# A nanobody against the thioredoxin-like protein YtpP

How does a binder cover greasy and aromatic side chains while accommodating the charges around them? This site on YtpP, from Candidatus Izimaplasma, poses that problem: leucines, phenylalanines, a tyrosine and a histidine lie among acids and lysines, mostly on two helices.

The target sequence is: MNLKKLKNLKEFYDVVETEEKVVIYFSTTFCPDCVILNPYLRVLEKDFRDYNFYGCNRDRFIDLAKHLEIYGVPSFLVFEKGEETGRLVNKLRKSYIEVKTFIDSTITK

The starting nanobody is: QVQLVESGGGLVQAGGSLRLSCAVSGRGFDIFDMGWFRQAPGKEREFVAGITPITGRTYVADSAKGRFTISRDNAKNSVYLQMDSLKPEDTALYYCAAGVLFGLRMLRNQGKFKYWGQGTQVTVSS

Predicted starting complex, target first:
């Protein structure tokens, strides 16, 4: 994974609560659909320069992921000013275009 | 399986104090946002106070501000509502709620809380 990885719950909450625009990318160590998406994560970061992207290993954050209902990976949560503004959560493979379109849809004008 | 059990309710005279407790069993207490809600007869359930996990930020409804204090004790997996200067209009069934919400203002949103207790009755007499 090429993104900054969240190390623990404190960092997760610090990032989500204090940063203005955040994308959390949920993955696991053994995730073929995540591997396919990985090369495009840097492109997504450039597409959304005002968002800070973080990786979160679902297996290391299993209780949090369970209660957030992150049932599958790869999955994305978007936060603005400490509030969730959107989620793309399922077990299906996701293309770069699907993820870009999702994140675009969370932006309020 | 997460279970919430409230205690500490009762009958108290106006101006008095009560301390409600909510014991949380099961995994995940340390990541839960916790809230207290209340429902008076014939009224909708309303937000009273909430507290975030990890950072411990609190939010108290305007009707209880300055009188009620929420706190948490992660060692005992418990959340408390200290209620001072009680008024007859505080009479209600008080519920503890738990969930993972993100956002201090989201604590007011009862629909975001996944787990609920059965409630403890608080009755404030004149």
């Amino acid at each position: 994974m090429n993104l900054k990885k969240l190390k623990n719950l404190k960092e997760f909450y610090d990032v989500v609560e204090t940063e203005e625009k955040v994308v959390i990318y949920f993955s696991t160590t053994f995730c073929p659909d995540c591997v396919i998406l990985n090369p495009y994560l840097r492109v997504l970061e450039k597409d959304f320069r005002d968002y800070n992207f973080y990786g979160c290993n679902r297996d290391r954050f299993i209780d949090l992921a369970k209660h957030l209902e992150i049932y599958g990976v790869p999955s994305f949560l978007v936060f603005e000013k400490g509030e969730e503004t959107g989620r793309l959560v399922n077990k299906l493979r996701k293309s770069y275009i699907e993820v870009k379109t999702f994140i675009d849809s969370t932006i309020t004008k | 399986q997460v279970q919430l059990v409230e205690s500490g309710g009762g009958l108290v005279q106006a101006g008095g104090s009560l301390r409600l407790s909510c014991a949380v069993s099961g995994r995940g207490f340390d990541i839960f946002d916790m809230g207290w809600f209340r429902q008076a007869p014939g009224k909708e359930r309303e937000f009273v106070a909430g507290i975030t996990p990890i950072t411990g930020r609190t939010y108290v409804a305007d009707s209880a501000k300055g009188r009620f204090t929420i706190s948490r004790d992660n060692a005992k997996n418990s959340v408390y509502l200290q209620m001072d200067s009680l008024k007859p209009e505080d009479t209600a069934l008080y519920y503890c709620a738990a969930g993972v919400l993100f956002g201090l203002r989201m604590l007011r949103n009862q629909g975001k809380f996944k787990y609920w207790g059965q409630g403890t009755q608080v009755t404030v007499s004149s």

Every structure and effect described here is an unverified prediction from a model, not a measurement. Numbering runs sequentially along each chain, without an antibody scheme. Each step makes replacements in the parent sequence, meaning the best binder so far.

## Contacts along the two helices

Might I31V with Y115N make a weaker binder? In CDR1, I31 packs against target L9, D63, L64 and H67, while Y115 in CDR3 rests on H67 and hydrogen-bonds to it. Not weaker, the model suggests, just equivalent, so the parent sequence stays. Valine gives up D63 but keeps a backbone hydrogen bond to target Y13. Asparagine finds no steady partner, hinting that the tyrosine is dispensable.

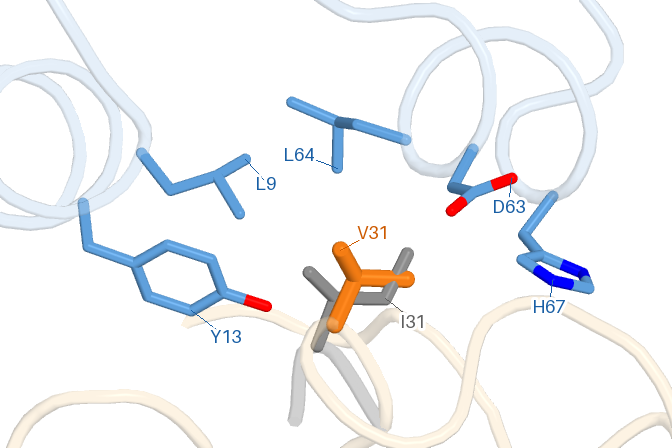
I31V beside target L9, Y13, D63, L64 and H67, with the old side chain gray, the new one orange and target residues blue. Dashes in these pictures mark polar contacts in a single prediction; the text follows the consensus of the predictions, so the two can differ.

Does R27M with P53D improve binding, or is it a liability? R27 forms a salt bridge with target D63, and P53 in CDR2 lies against target Y13. It is a predicted liability and is dropped. The model cannot place this variant reliably; losing a charge pair or pressing an acid against an aromatic ring could each be responsible.

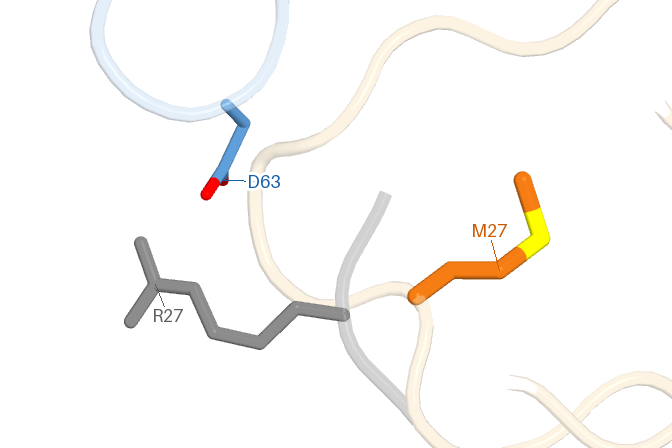
R27M near target D63, with the variant laid onto the earlier design's pose.

True or false: with F32Q and I54E, which replace contacts to target H67 and to K10 and Y13 respectively, the binder holds less tightly than the parent sequence? True, by prediction, and neither is kept. The binding position becomes uncertain, plausibly because polar groups are costly to bury where hydrophobic ones sat.

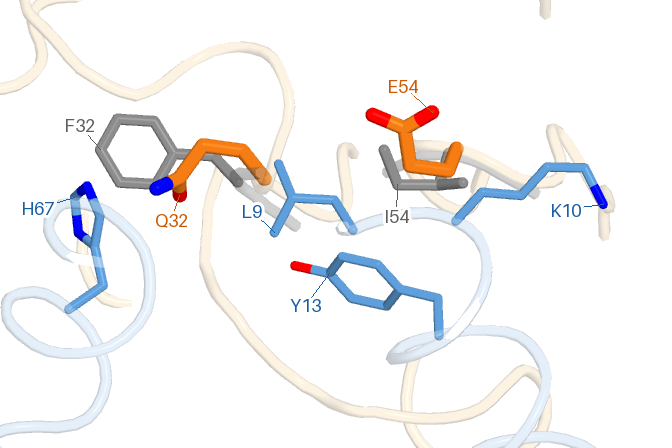
I54E and F32Q with target L9, K10, Y13 and H67.

Could R57H with F102S weaken the interaction? R57 pairs with target E17, and F102 nestles among target F12, Y13, V16, L68 and F79. Yes, weakening is expected, and the pair is discarded. No dependable arrangement emerges. Serine cannot fill a phenyl ring's hydrophobic space, though the lost arginine may matter too.

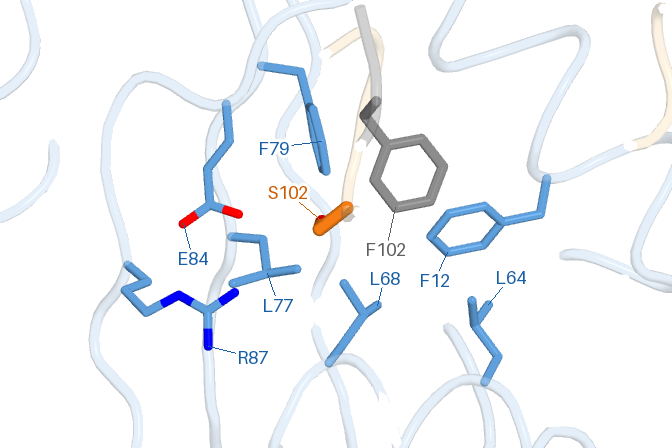
F102S laid onto the earlier design's pose, with target F12, L64, L68, L77, F79, E84 and R87.

Is the binder weaker with R57N and K114D, which replace the partner of target E17 and a lysine grazing target E69? Yes, it is modelled as weaker, and the parent sequence stands. Its placement is again unclear. Two positive charges vanish and an acid arrives, which probably suits these glutamates poorly.

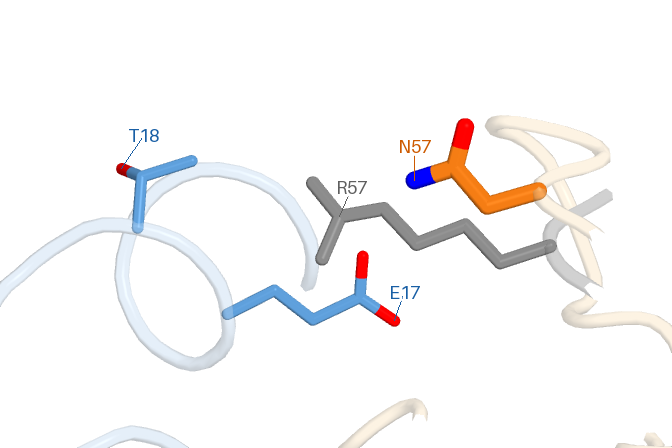
R57N near target E17 and T18.

Does T55S help or hinder, given that T55 hydrogen-bonds to target E17? It improves predicted binding and enters the parent sequence. Serine makes no steady contact, R57 loses its salt bridge to E17, and V100 leaves target H67. The contacts do not explain this gain.

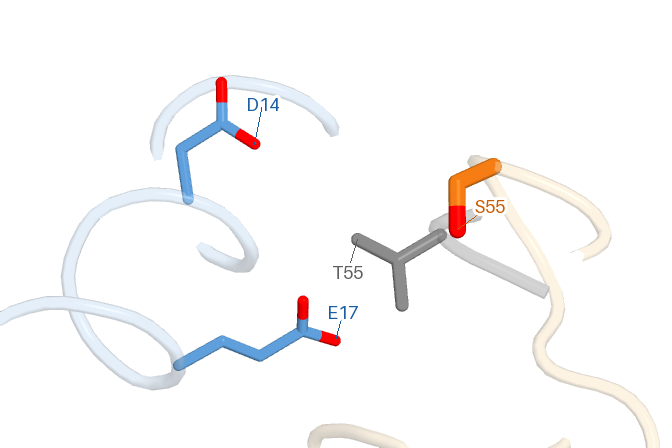
T55S near target D14 and E17.

True or false: I31V with F32L, replacing two residues that pack on target H67, loosens binding? False; the model favors tighter binding, and both are carried forward. L32 keeps H67, while V31 releases target L64 and H67 but retains L9, D63 and Y13. Binder I54 gains target L9, and V100 gains L64. Smaller side chains may let the loops settle closer, though neither replacement is tested alone.

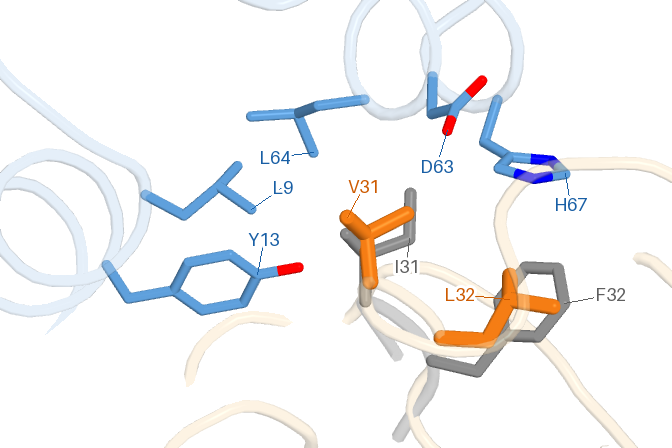
I31V and F32L with target L9, Y13, D63, L64 and H67.

Could D33A with I54V weaken the interaction? D33 has no lasting target contact, and I54 covers target L9, K10 and Y13. Unlikely; predicted binding strengthens, and both join the parent sequence. Valine keeps all three partners, A33 stays clear of the target, and V31 regains L64 and H67. Less bulk, or one less acid near an acid-rich surface, may be the reason.

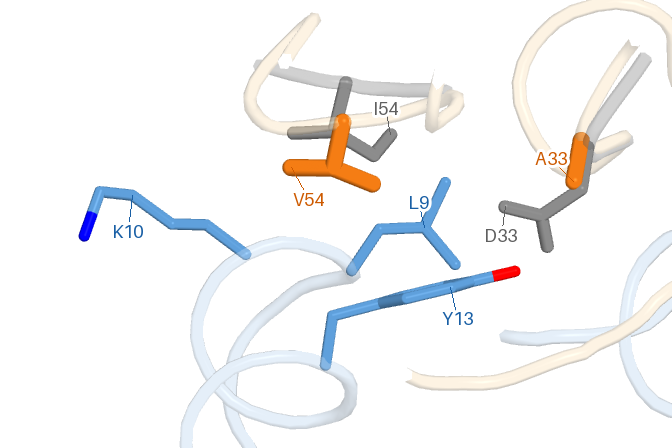
I54V and D33A with target L9, K10 and Y13.

Might R27N with Y115N make a weaker binder? Both old residues now hydrogen-bond to target H67, R27 through a backbone contact. The prediction is equivalent binding, so nothing is adopted. N27 preserves that bond, which presumably does not require arginine. N115 loses touch with the target, and V31 picks up target D63.

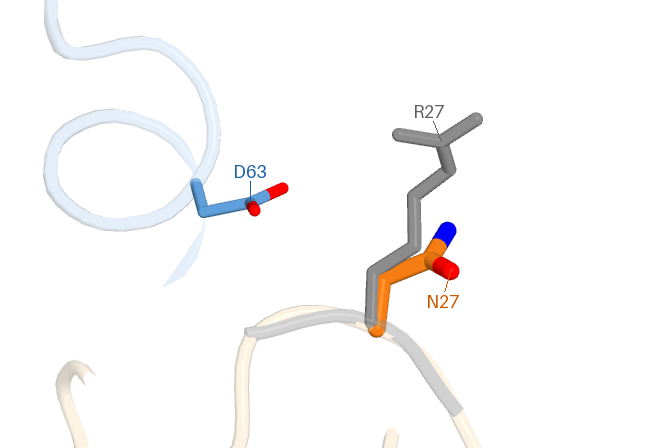
R27N near target D63.

## CDR3 and the neighboring hydrophobic surface

Is L101E an improvement or a liability, when L101 only brushes target Y13? It is a large predicted liability and is rejected. Glutamate also just brushes Y13, while binder G103 loses its backbone hydrogen bond to target E17. Contacts explain little of so large a loss; the charge may disturb the loop that carries F102.

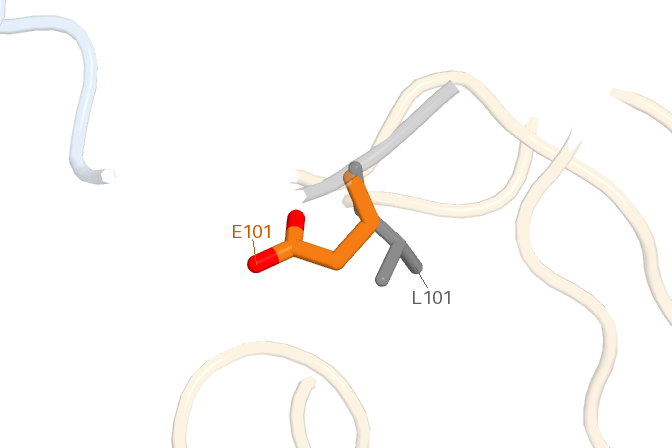
L101E, with no target residue close enough to be drawn.

True or false: V54F, replacing the valine against target L9, K10 and Y13, reduces affinity? True in the model, so valine stays. The ring keeps L9 and Y13 but misses K10, while V31 loses target H67 and F102 loses target L68. The extra bulk seems to lever other contacts apart.

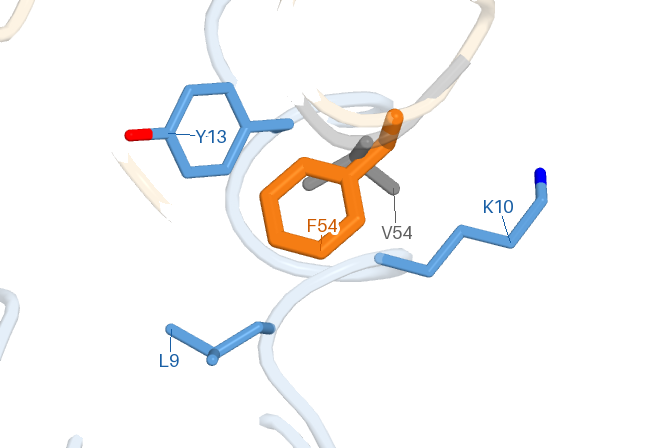
V54F with target L9, K10 and Y13.

Could F102W with K112R weaken the interaction? F102 contacts target F12, Y13, V16, L68, F79 and G82, and K112 pairs with target E83. Yes, predicted binding falls sharply, and both are dropped. Arginine retains the salt bridge, whereas tryptophan loses L68 and G82. A poor fit of the larger ring is the likelier cause, although it is not isolated.

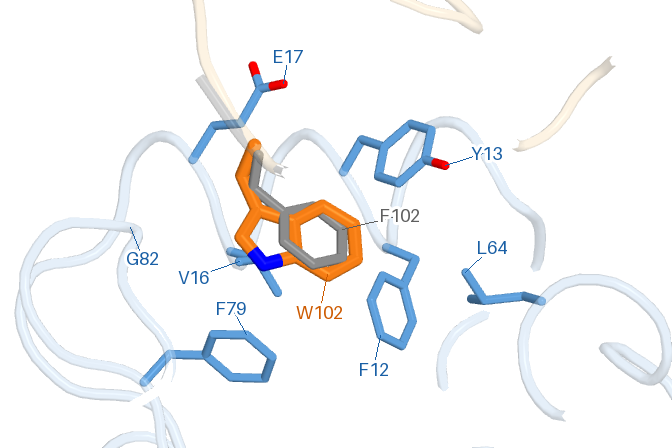
F102W among target F12, Y13, V16, E17, L64, F79 and G82.

## Around target H67 and the K81 loop

Is the binder weaker with L32Y and G103A? L32 rests on target H67, and the G103 backbone bonds to target E17. Yes, far weaker by prediction, so the parent sequence holds. Y32 packs and hydrogen-bonds with H67, A103 meets target G82, and binder R105 engages target K81 and E83. Y115, however, loses H67, perhaps crowded out by the new tyrosine. Added contacts need not mean a better fit.

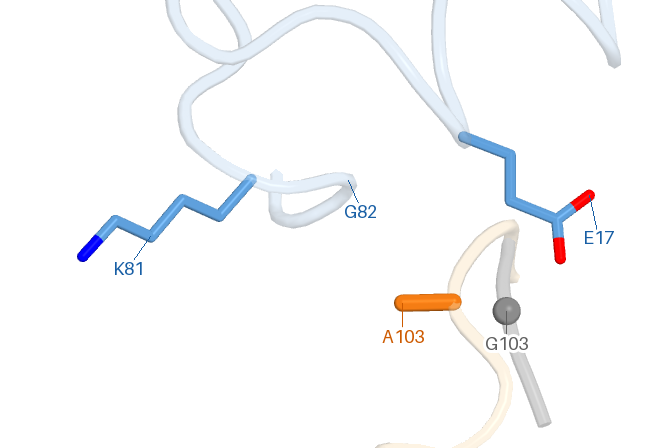
G103A near target E17, K81 and G82.

Does L32M with Y115S, replacing two partners of target H67, improve binding or harm it? The model indicates harm, and neither is kept. Methionine still reaches H67, but S115 does not, and V31 slips off it too. Thinner coverage of the histidine may account for the loss.

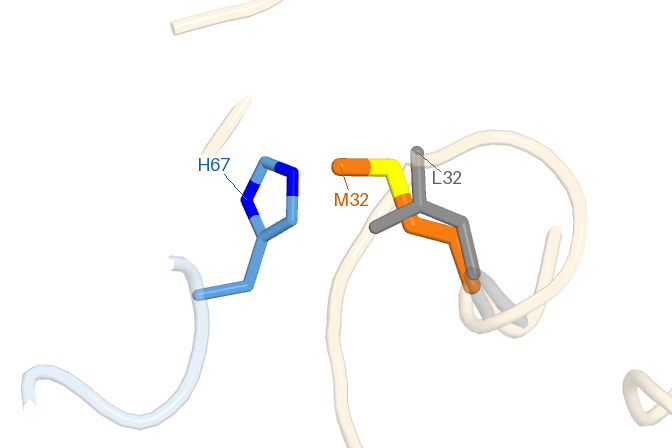
L32M against target H67.

True or false: G103N with Y115N, altering the residues bonded to target E17 and H67 respectively, lowers affinity? False; computed binding is roughly equal, and the parent sequence stays. N103 bonds to the backbone of target K81 instead, and N115 makes no steady contact. Neither original bond appears essential.

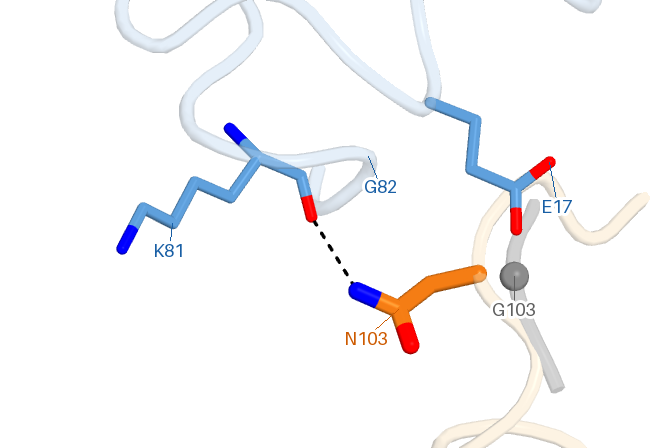
G103N near target E17, K81 and G82.

Could L32R, replacing the leucine on target H67, weaken the interaction? Yes, a large loss is predicted, and leucine is retained. The model finds no trustworthy placement. A long, charged side chain probably fits poorly in a spot suited to compact hydrophobic packing.

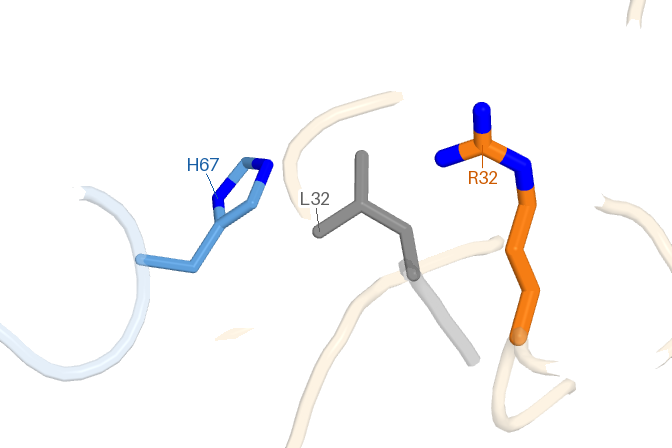
L32R beside target H67.

Might K114N with Y115L make a weaker binder? K114 now forms a salt bridge with target E69, and Y115 holds target H67. Yes, it is expected to be weaker and is set aside. Both new residues merely graze those partners; binder V2 reaches H67, but F102 loses target L68. Since Y115N is tolerated in other pairs, suspicion falls on the lost salt bridge, though leucine may contribute.

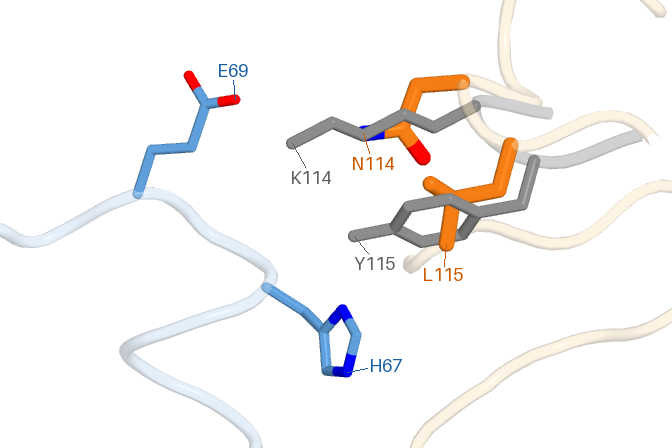
Y115L and K114N with target H67 and E69.

Is P53A with G103S a benefit or a liability? P53 packs on target Y13, and G103 makes its backbone bond to target E17. Predicted binding improves, and both are adopted. Alanine keeps Y13, while serine leaves E17 and lightly touches target K81, G82 and E83. Binder S55 now bonds to E17 and R105 pairs with E83, so small loop adjustments may bring polar partners into line.

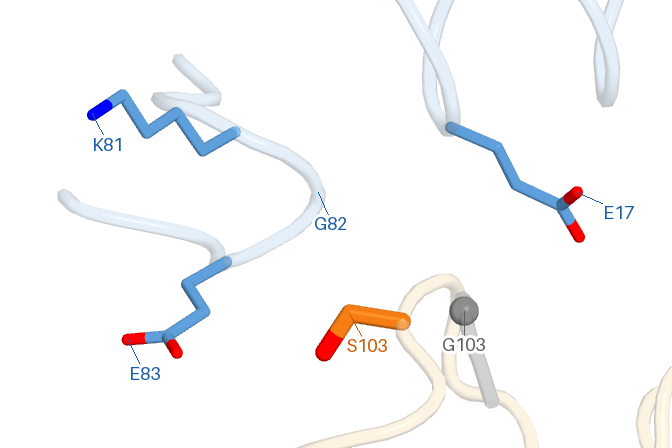
G103S with target E17, K81, G82 and E83.

## What this target wants

The best design overall carries I31V, F32L, D33A, P53A, I54V, T55S and G103S. It is predicted to bind far better than the starting nanobody, with a confidently modelled interface.

Its sequence is: QVQLVESGGGLVQAGGSLRLSCAVSGRGFDVLAMGWFRQAPGKEREFVAGITAVSGRTYVADSAKGRFTISRDNAKNSVYLQMDSLKPEDTALYYCAAGVLFSLRMLRNQGKFKYWGQGTQVTVSS

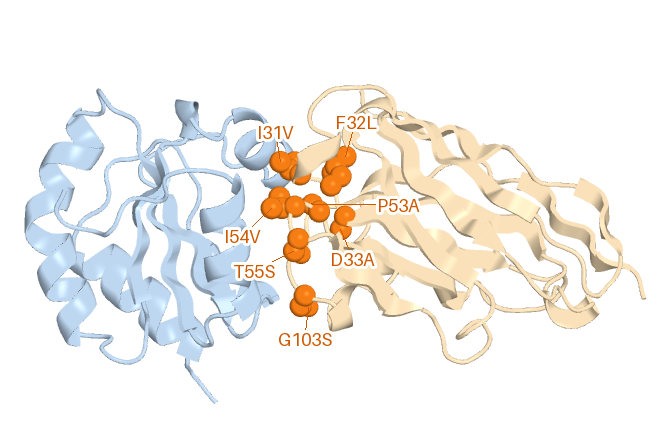
The whole final complex, with the target pale blue, the binder pale orange and side chains that differ from the start as orange spheres.

The predictions favor phenylalanine at binder position 102, against target F12, Y13, V16, F79 and G82, surrounded by modest hydrophobic residues. Binder V31 and V54 cover target L9, A53 meets Y13, and L32 and V100 pack on H67. L101 is worth keeping despite its scant contact.

Around the rim, the favored design answers target acids with positive charges: binder R27 with D63, R57 with E17, R105 with E83 and K114 with E69. Small polar serines suit binder positions 55 and 103. Positions 27 and 115 appear more forgiving, accepting asparagine in the pairs tried.

The predictions argue most directly against arginine at 32, glutamate at 101 and phenylalanine at 54. Paired replacements also caution against acids at 53, 54 and 114, tyrosine at 32, and serine or tryptophan at 102.